Design review of a minibinder against a QueD-like protein

The target was a QueD-like queuosine biosynthesis protein, possibly a single domain of it. Its site combined a largely nonpolar helical face, a neighboring strand tyrosine and a glycine-rich stretch offering backbone groups for hydrogen bonding. All complexes were modeled, and all binding outcomes are predictions drawn from them rather than measurements.

Target sequence: MITVTVKHHFSAGHRIPGLPGPGGKCTNLHGHTFGVEWTFRTDSVLVEGIEFAAVKKVLRDWVNTNLDHGYILGVDDTVVISFLEELGSKHYLLSTPPTTEAIASEIATATMVLLPNDDLVSVLVTEGPHNEARWSK

Starting design, 94 residues: STPAERRRQFRRFARKAEELIALKKEVEAAGGDEDLEYSEDDVDFMMDLLAIIMGLFALENPEYTEKVLEVLRKLPPDSDMADKTLRFLEKMNQ

Backbone model:
């Protein structure tokens, strides 16, 4: 079995409701550089089953467009969402609180939509030097 | 949160604003030096994040609105979120 890995990073803010923030509930918005690592399986000795440059471009473009220099929020975080919409700030909404594991799962889901013919095995998301989460098939 | 916690947090935001202003000058003076830890885009994002956090802080703590406006006015005029947050809070303060 052969696996191939695509790596990228992005900077984003995210907020996990219910955690205490200084000065109130809305001030626990945090900014990080996130690392992302996609692992695909190819069952072929023909490594061209995944065109490495094209896959990199699709994945990196999606991250850059949707997540990078933006804010990742849960759909129920309505006060913060309304504020960001008023400002015209880029944001991406999750159906759950945007924990590191939820972000990894969302990237995996988006990847499977973008690349339905590629065998995605895992998505690793790192959040600064101390936190990581892996989605696995 | 307590009034003392809110005061400490506002002071932390104000110090961070001064740090980011100084960092932006350092990065601009370096002219895109690849050895720097932060790019201009990174610093601009951190300033935008701080402006948004301070805007949210003022929404939850209206007694801090004028103090937040004072800090936001110090940020470079090319911080897009600082400008937008400033205008938003000025309208709300009417």
């Amino acid at each position: 079995m052969i696996t191939v890995t695509v790596k990228h990073h992005f900077s984003a803010g995210h907020r996990i409701p219910g955690l205490p923030g200084p000065g109130g509930k809305c001030t626990n918005l945090h900014g990080h550089t996130f690392g992302v690592e996609w692992t695909f399986r190819t069952d072929s000795v023909l490594v061209e089953g995944i065109e490495f440059a094209a896959v990199k471009k699709v994945l990196r473009d999606w991250v850059n467009t949707n997540l990078d220099h933006g804010y990742i929020l849960g759909v129920d975080d309505t006060v913060v969402i309304s504020f960001l919409e008023e400002l015209g700030s880029k944001h991406y909404l999750l159906s759950t609180p945007p924990t590191t594991e939820a972000i990894a799962s969302e990237i995996a889901t988006a990847t499977m939509v973008l690349l339905p013919n590629d065998d995605l095995v895992s998505v690793l998301v790192t959040e600064g030097p101390h936190n990581e989460a892996r989605w696995s098939k | 949160s307590t009034p003392a916690e809110r005061r400490r947090q506002f002071r932390r935001f104000a110090r961070k604003a001064e740090e980011l202003i100084a960092l932006k000058k350092e990065v601009e003076a370096a002219g895109g030096d690849e050895d720097l830890e932060y790019s201009e885009d990174d610093v601009d994002f951190m300033m935008d994040l701080l402006a948004i956090i301070m805007g949210l802080f003022a929404l939850e703590n209206p007694e801090y609105t004028e103090k937040v406006l004072e800090v936001l006015r110090k940020l470079p005029p090319d911080s897009d979120m600082a400008d937008k947050t400033l205008r938003f809070l000025e309208k709300m303060n009417q």

The binder's second helix ran across the site, from F45 beside the target's strands, through L49, I52, I53 and L56, to E60. Its fourth helix lay against target F83, E86, L87 and S89. Each candidate was built on the best design so far and compared with it. Replacement positions always refer to the binder.

For F to Y at position 45 with I to F at position 53, the predicted binding verdict was strongly unfavorable. Y45 hydrogen-bonded to the backbone of target G13 and G70 but left Y71, while F53 traded target L29 for C26 and Y71. The binder shifted, bringing its K16 to target L29 and its Y38 to target H30. The larger side chains may not have fitted the original pose.

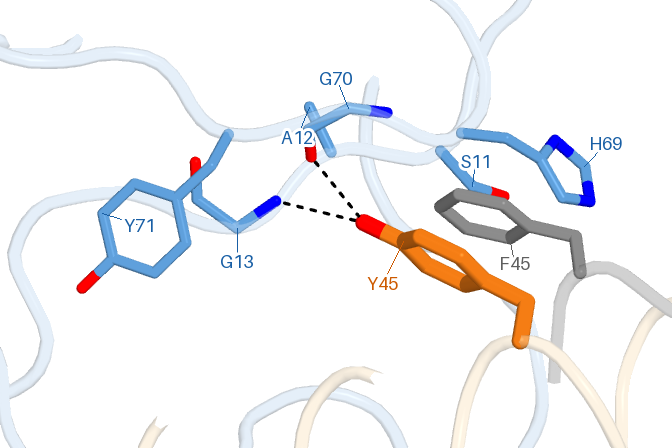
F to Y at position 45 (old side chain gray, new orange), with target S11, A12, G13, H69, G70 and Y71 in blue. Throughout, dashed lines are the polar contacts of just the one model drawn; only those that persist from model to model count as bonds in the text.

Compared with the best design so far, the candidate carrying I to Y at position 52 and M to H at position 81 showed a large predicted loss of affinity. It could not be placed reliably. I52 had nestled among target Y71, F83 and L84, where tyrosine was plausibly too bulky, and M81 had touched target L87 and S89.

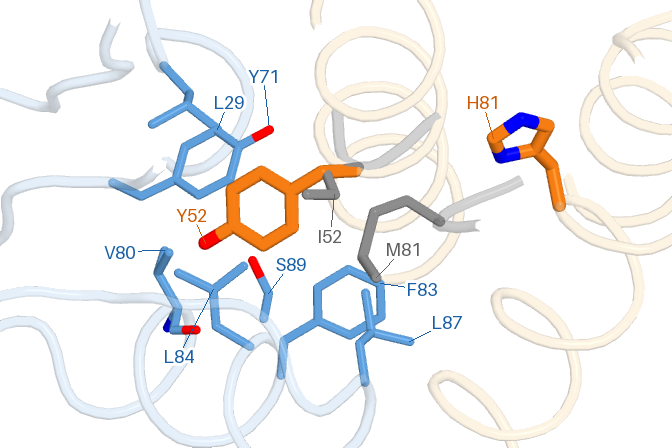
I to Y at position 52 and M to H at position 81, overlaid on the earlier pose, near target Y71, F83, L84, L87 and S89.

With F to W at position 57 and K to R at position 84, predicted affinity was about maintained. W57 exchanged contact with target T27 for a hydrogen bond to the G23 backbone. R84 stayed against target L87 and bonded to the backbone of L87 and G88. The added bonds brought no clear benefit, and the starting design stayed.

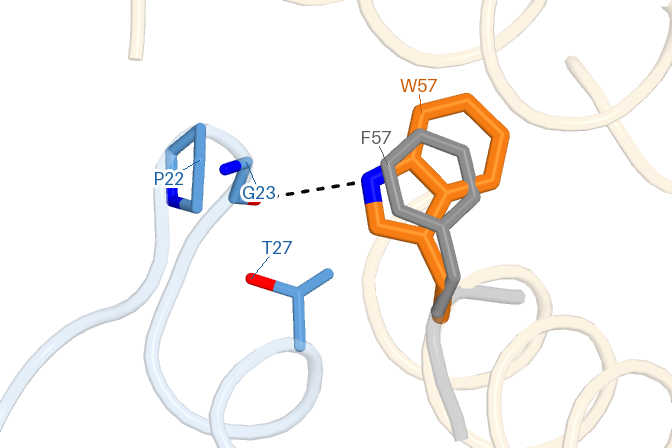
F to W at position 57, with target P22, G23 and T27.

Looking at L to I at position 56 and E to Y at position 60, the computed verdict was unfavorable. I56 kept leucine's target partners, C26, V80 and F83. Y60, however, left target K25 and C26 for V79, and binder M81 lost target S89. Removing an acid from beside a lysine may have contributed.

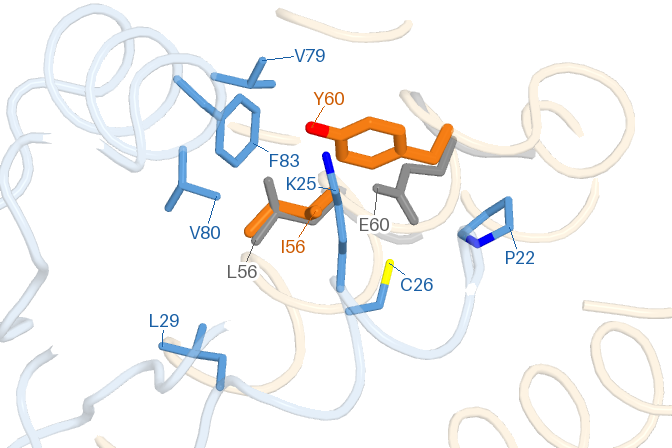
L to I at position 56 and E to Y at position 60, with target K25, C26, V79, V80 and F83.

The candidate carrying F to L at both positions 45 and 57 showed a steep drop in predicted affinity. Its placement was uncertain. F45 had spanned target S11, A12, H69 and Y71, and F57 had rested on target T27, surfaces that leucines would probably cover less fully than rings.

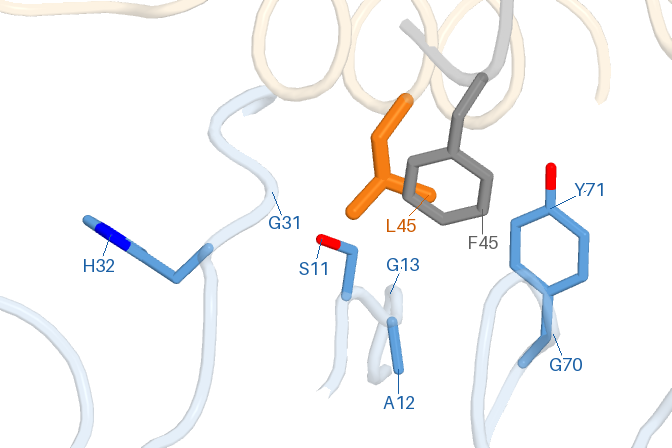
F to L at position 45, with target S11, A12, G13 and Y71.

After R to Y at position 6 and I to L at position 53, expected affinity worsened greatly. Position 6 had no lasting target contact either way, and L53 met target L29 just as isoleucine had. The contacts did not explain the loss.

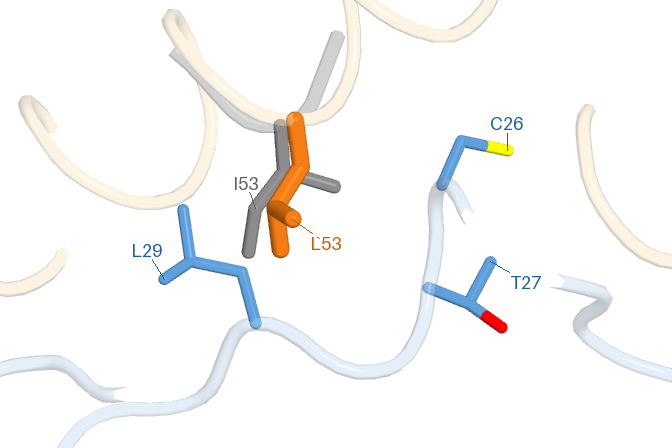
I to L at position 53, with target C26, T27 and L29.

For Q to M at position 9 with L to H at position 49, the modeled verdict was unfavorable. M9 lost glutamine's contact with target P22. H49 hydrogen-bonded to target Y71 but let go of L29, and binder F45 lost target Y71. The polar bond apparently did not repay the lost nonpolar contact.

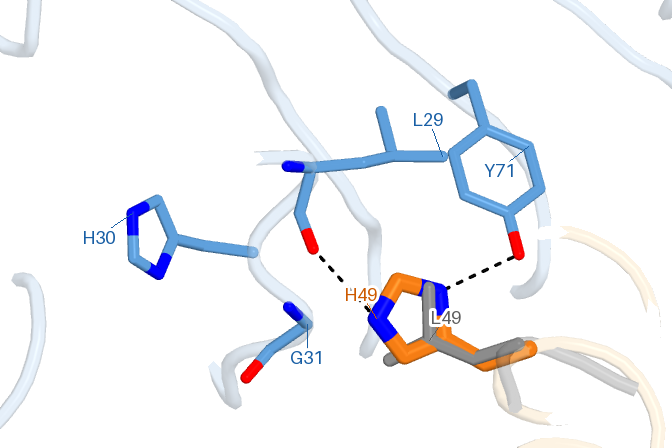
L to H at position 49, with target L29, H30, G31 and Y71.

Against the best design so far, the candidate with F to L at position 45 and F to T at position 57 suffered a large predicted loss of affinity. L45 held target S11 and A12 but not H69 or Y71, and T57 lost target T27. The binder moved, its E37 reaching target P129 and its D42 target H32 and T33. This suggested that one or both rings had helped hold the pose.

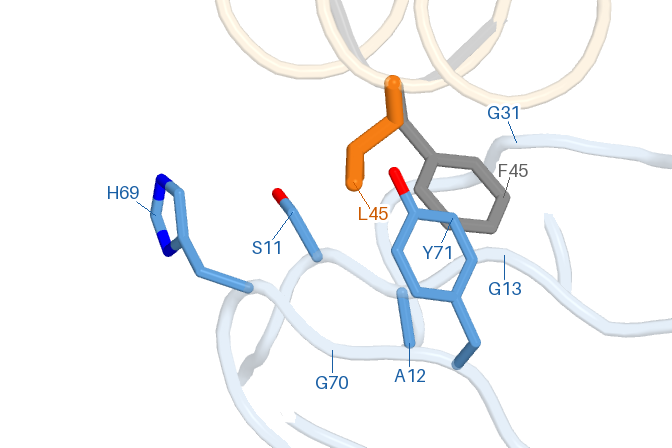
F to L at position 45, the old binder overlaid on the new pose, with target S11, A12, H69 and Y71.

With S to L at position 1 and R to Y at position 12, computed affinity fell sharply. Neither new residue engaged the target steadily, and only R12's faint contact with target P22 disappeared, too little to explain the result.

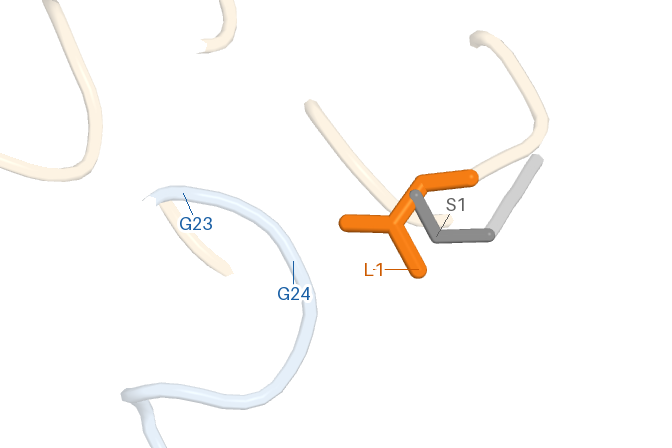
S to L at position 1, with target G23 and G24.

On Q to K at position 9 with E to H at position 60, the predicted verdict was heavily unfavorable. No dependable binding arrangement emerged. Q9 had touched target P22, and E60 target K25 and C26. Adding positive charge and removing negative charge near that lysine may have been a poor match.

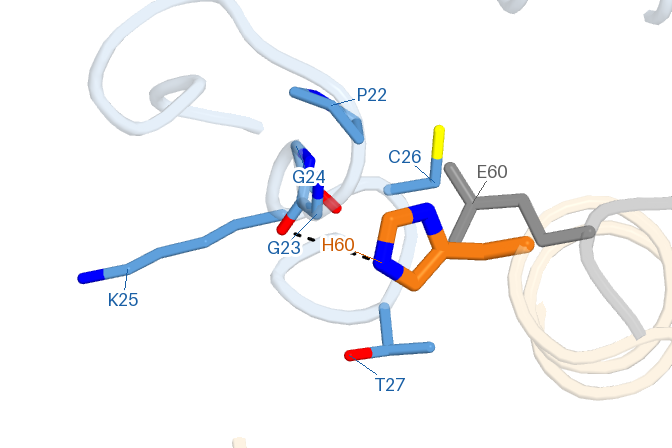
E to H at position 60, with target P22, K25, C26 and T27.

The candidate carrying L to F at position 49 and F to H at position 57 showed much weaker predicted affinity. F49 kept target L29 and Y71, added G13 and bonded to Y71 through its own backbone. H57 lost target T27. Either crowding at 49 or the smaller, more polar ring at 57 could have been responsible.

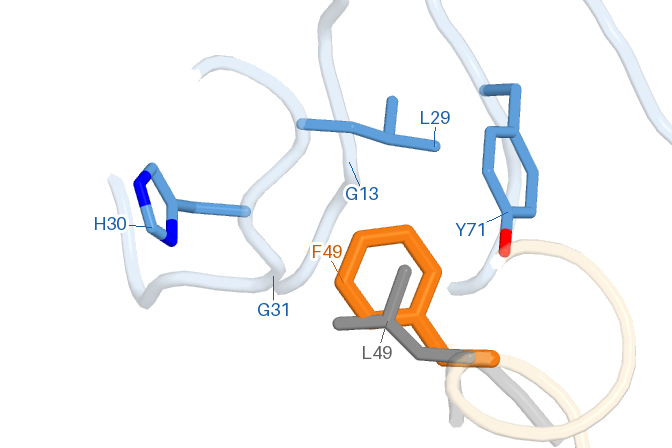
L to F at position 49, with target G13, L29 and Y71.

Following I to K at position 53 and T to V at position 85, predicted affinity improved. K53 remained against target L29 and added a hydrogen bond to its backbone, as suits a long carbon chain tipped with an amine. V85 turned threonine's glancing contact with target F83 and L87 into proper packing, a methyl replacing a hydroxyl beside nonpolar partners. Either could have helped, and both were carried forward.

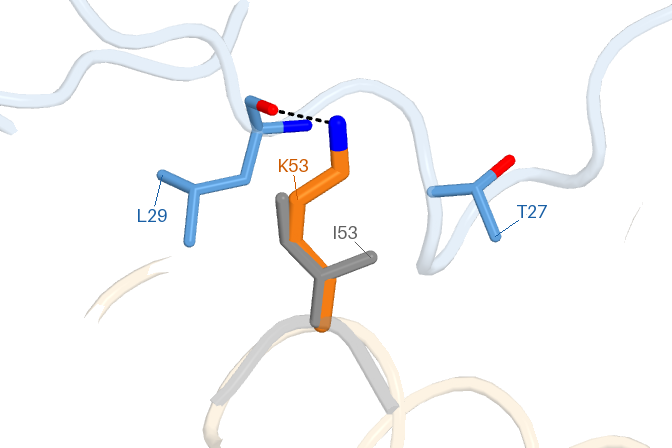
I to K at position 53, with target T27 and L29.

Looking at F to L at position 57 and K to M at position 84, the computed verdict was strongly unfavorable. F57 had by now only grazed target C26, and L57 met T27 instead. M84 still touched target L87 but could not make lysine's bond to its backbone, a possible cost. New contacts from binder Q9 to target G23 and binder D41 to target H69 did not compensate.

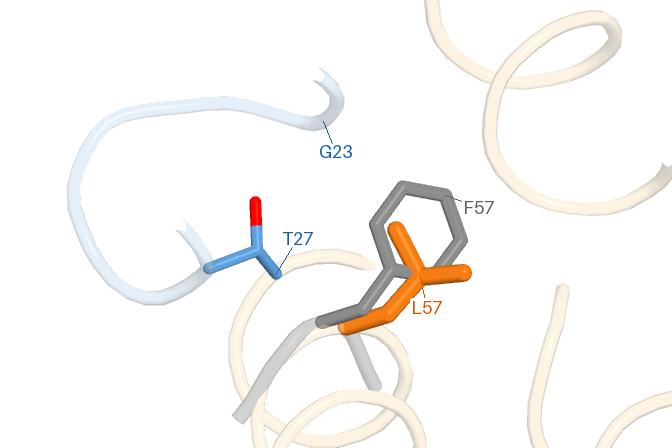
F to L at position 57, with target G23 and T27.

Relative to the best design so far, the candidate with E to D at position 5 and L to D at position 56 lost much of its predicted affinity. Its position on the target was unresolved. E5 had only brushed target P22, whereas L56 had sat among target C26, V80 and F83, so a charge in that greasy patch was the likelier cause.

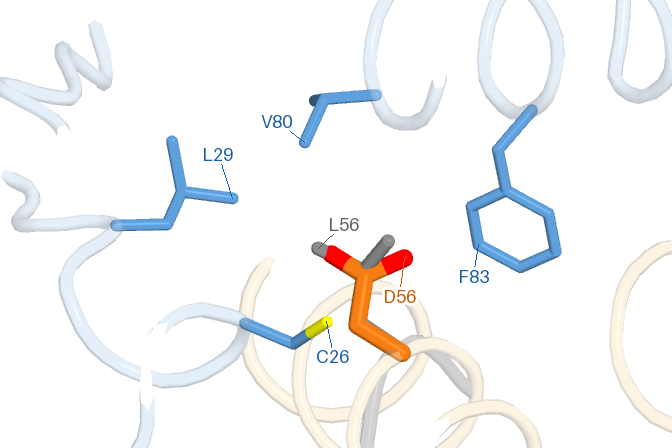
L to D at position 56, overlaid on the earlier pose, with target C26, L29, V80 and F83.

With L to N at position 49 and K to R at position 84, modeled affinity worsened markedly. Like histidine earlier, N49 gave up target L29 and bonded to Y71. R84 kept lysine's hold on target L87 and added a bond to the G88 backbone. Since R84 had appeared in a neutral candidate, suspicion fell on N49.

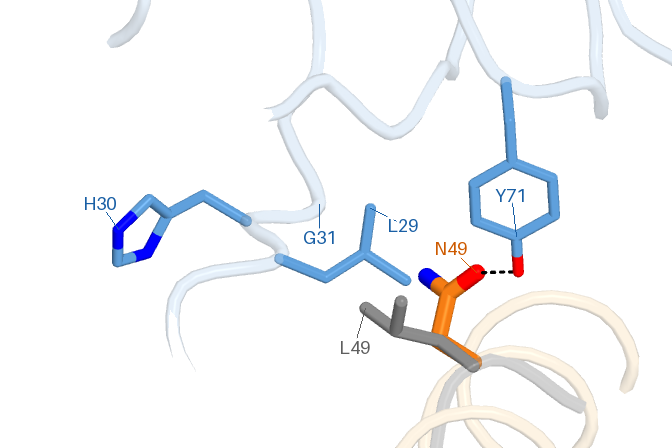
L to N at position 49, with target L29, H30, G31 and Y71.

For F to L at position 45 with E to V at position 60, the predicted verdict was very unfavorable. The model found no trustworthy placement. The replacements removed the ring beside target S11, A12, H69 and Y71 and the acid beside target K25, plausibly loosening both ends of the helix's grip.

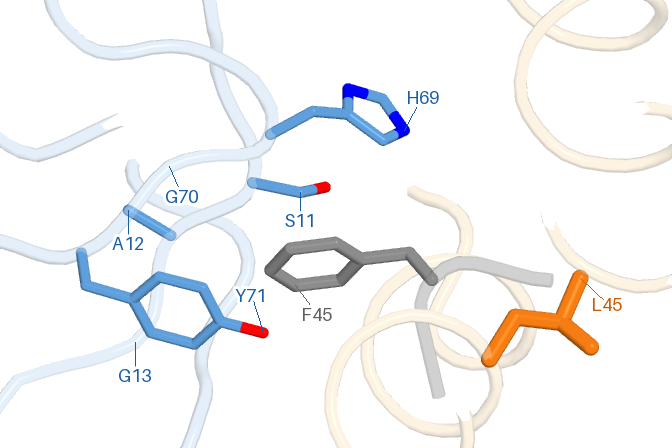
F to L at position 45, with target S11, A12, H69 and Y71.

The candidate carrying G to Y at position 55 and E to Y at position 60 showed a large loss of expected affinity. Y55 lay against target V79 and F83, the latter of which glycine had only skimmed, and Y60 left target K25 for C26. Binder L56 and L59 both lost target F83, and binder M81 lost target S89, despite new contacts with target R15, H69 and G70. The ring at 55 seemed to displace useful packing.

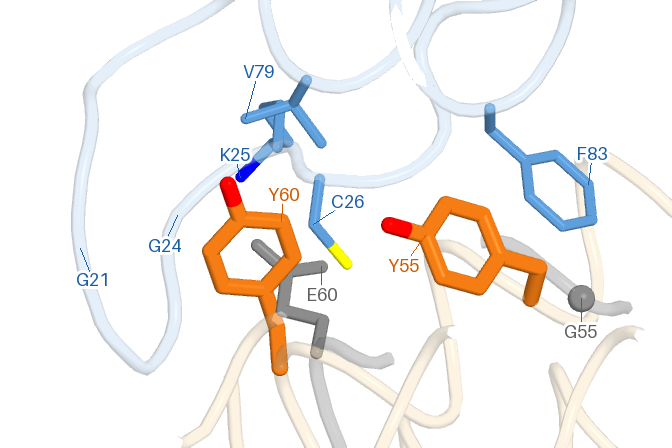
G to Y at position 55 and E to Y at position 60, with target K25, C26, V79 and F83.

After M to D at position 81 and K to R at position 84, predicted affinity improved. D81 traded methionine's contact with target L87 and S89 for hydrogen bonds to Y71 and S89, whose hydroxyls suit a carboxylate. R84 preserved lysine's interactions with target L87, which binder F88 now also reached. D81 looked the likelier contributor, though it was never tried alone. Both replacements were kept.

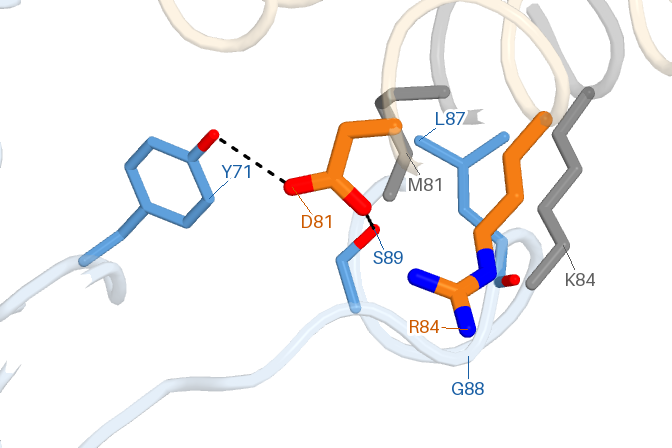
M to D at position 81 and K to R at position 84, with target Y71, L87, G88 and S89.

That candidate, carrying K53, D81, R84 and V85, was the best overall. It was predicted to bind far better than the start, through a confidently modeled interface.

Final design: STPAERRRQFRRFARKAEELIALKKEVEAAGGDEDLEYSEDDVDFMMDLLAIKMGLFALENPEYTEKVLEVLRKLPPDSDDADRVLRFLEKMNQ

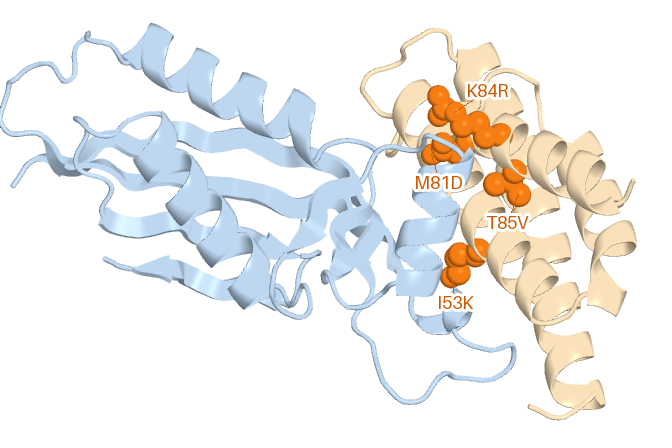
The final complex, target pale blue and binder pale orange, with side chains that differ from the start as orange spheres.

Because replacements came in pairs, preferences at single positions remained inferences. The predictions favored a nonpolar core on the binder's second helix: phenylalanine at 45 against target S11, A12, H69 and Y71, leucine at 49 against target L29 and Y71, and aliphatic I52, L56 and L59 around target F83. On the fourth helix, they favored nonpolar V85 and F88 against target L87.

Around that core, they favored polar groups with matching partners: lysine at 53 for the target's L29 backbone, glutamate at 60 beside target K25, aspartate at 81 for target Y71 and S89, and arginine or lysine at 84 for the target's L87 backbone. Position 57 fared best with a large aromatic ring. They argued against shrinking 45 or 57, placing polar side chains at 49 or 56, adding bulk at 52 or 55, and accepting new hydrogen bonds at the expense of established nonpolar contact.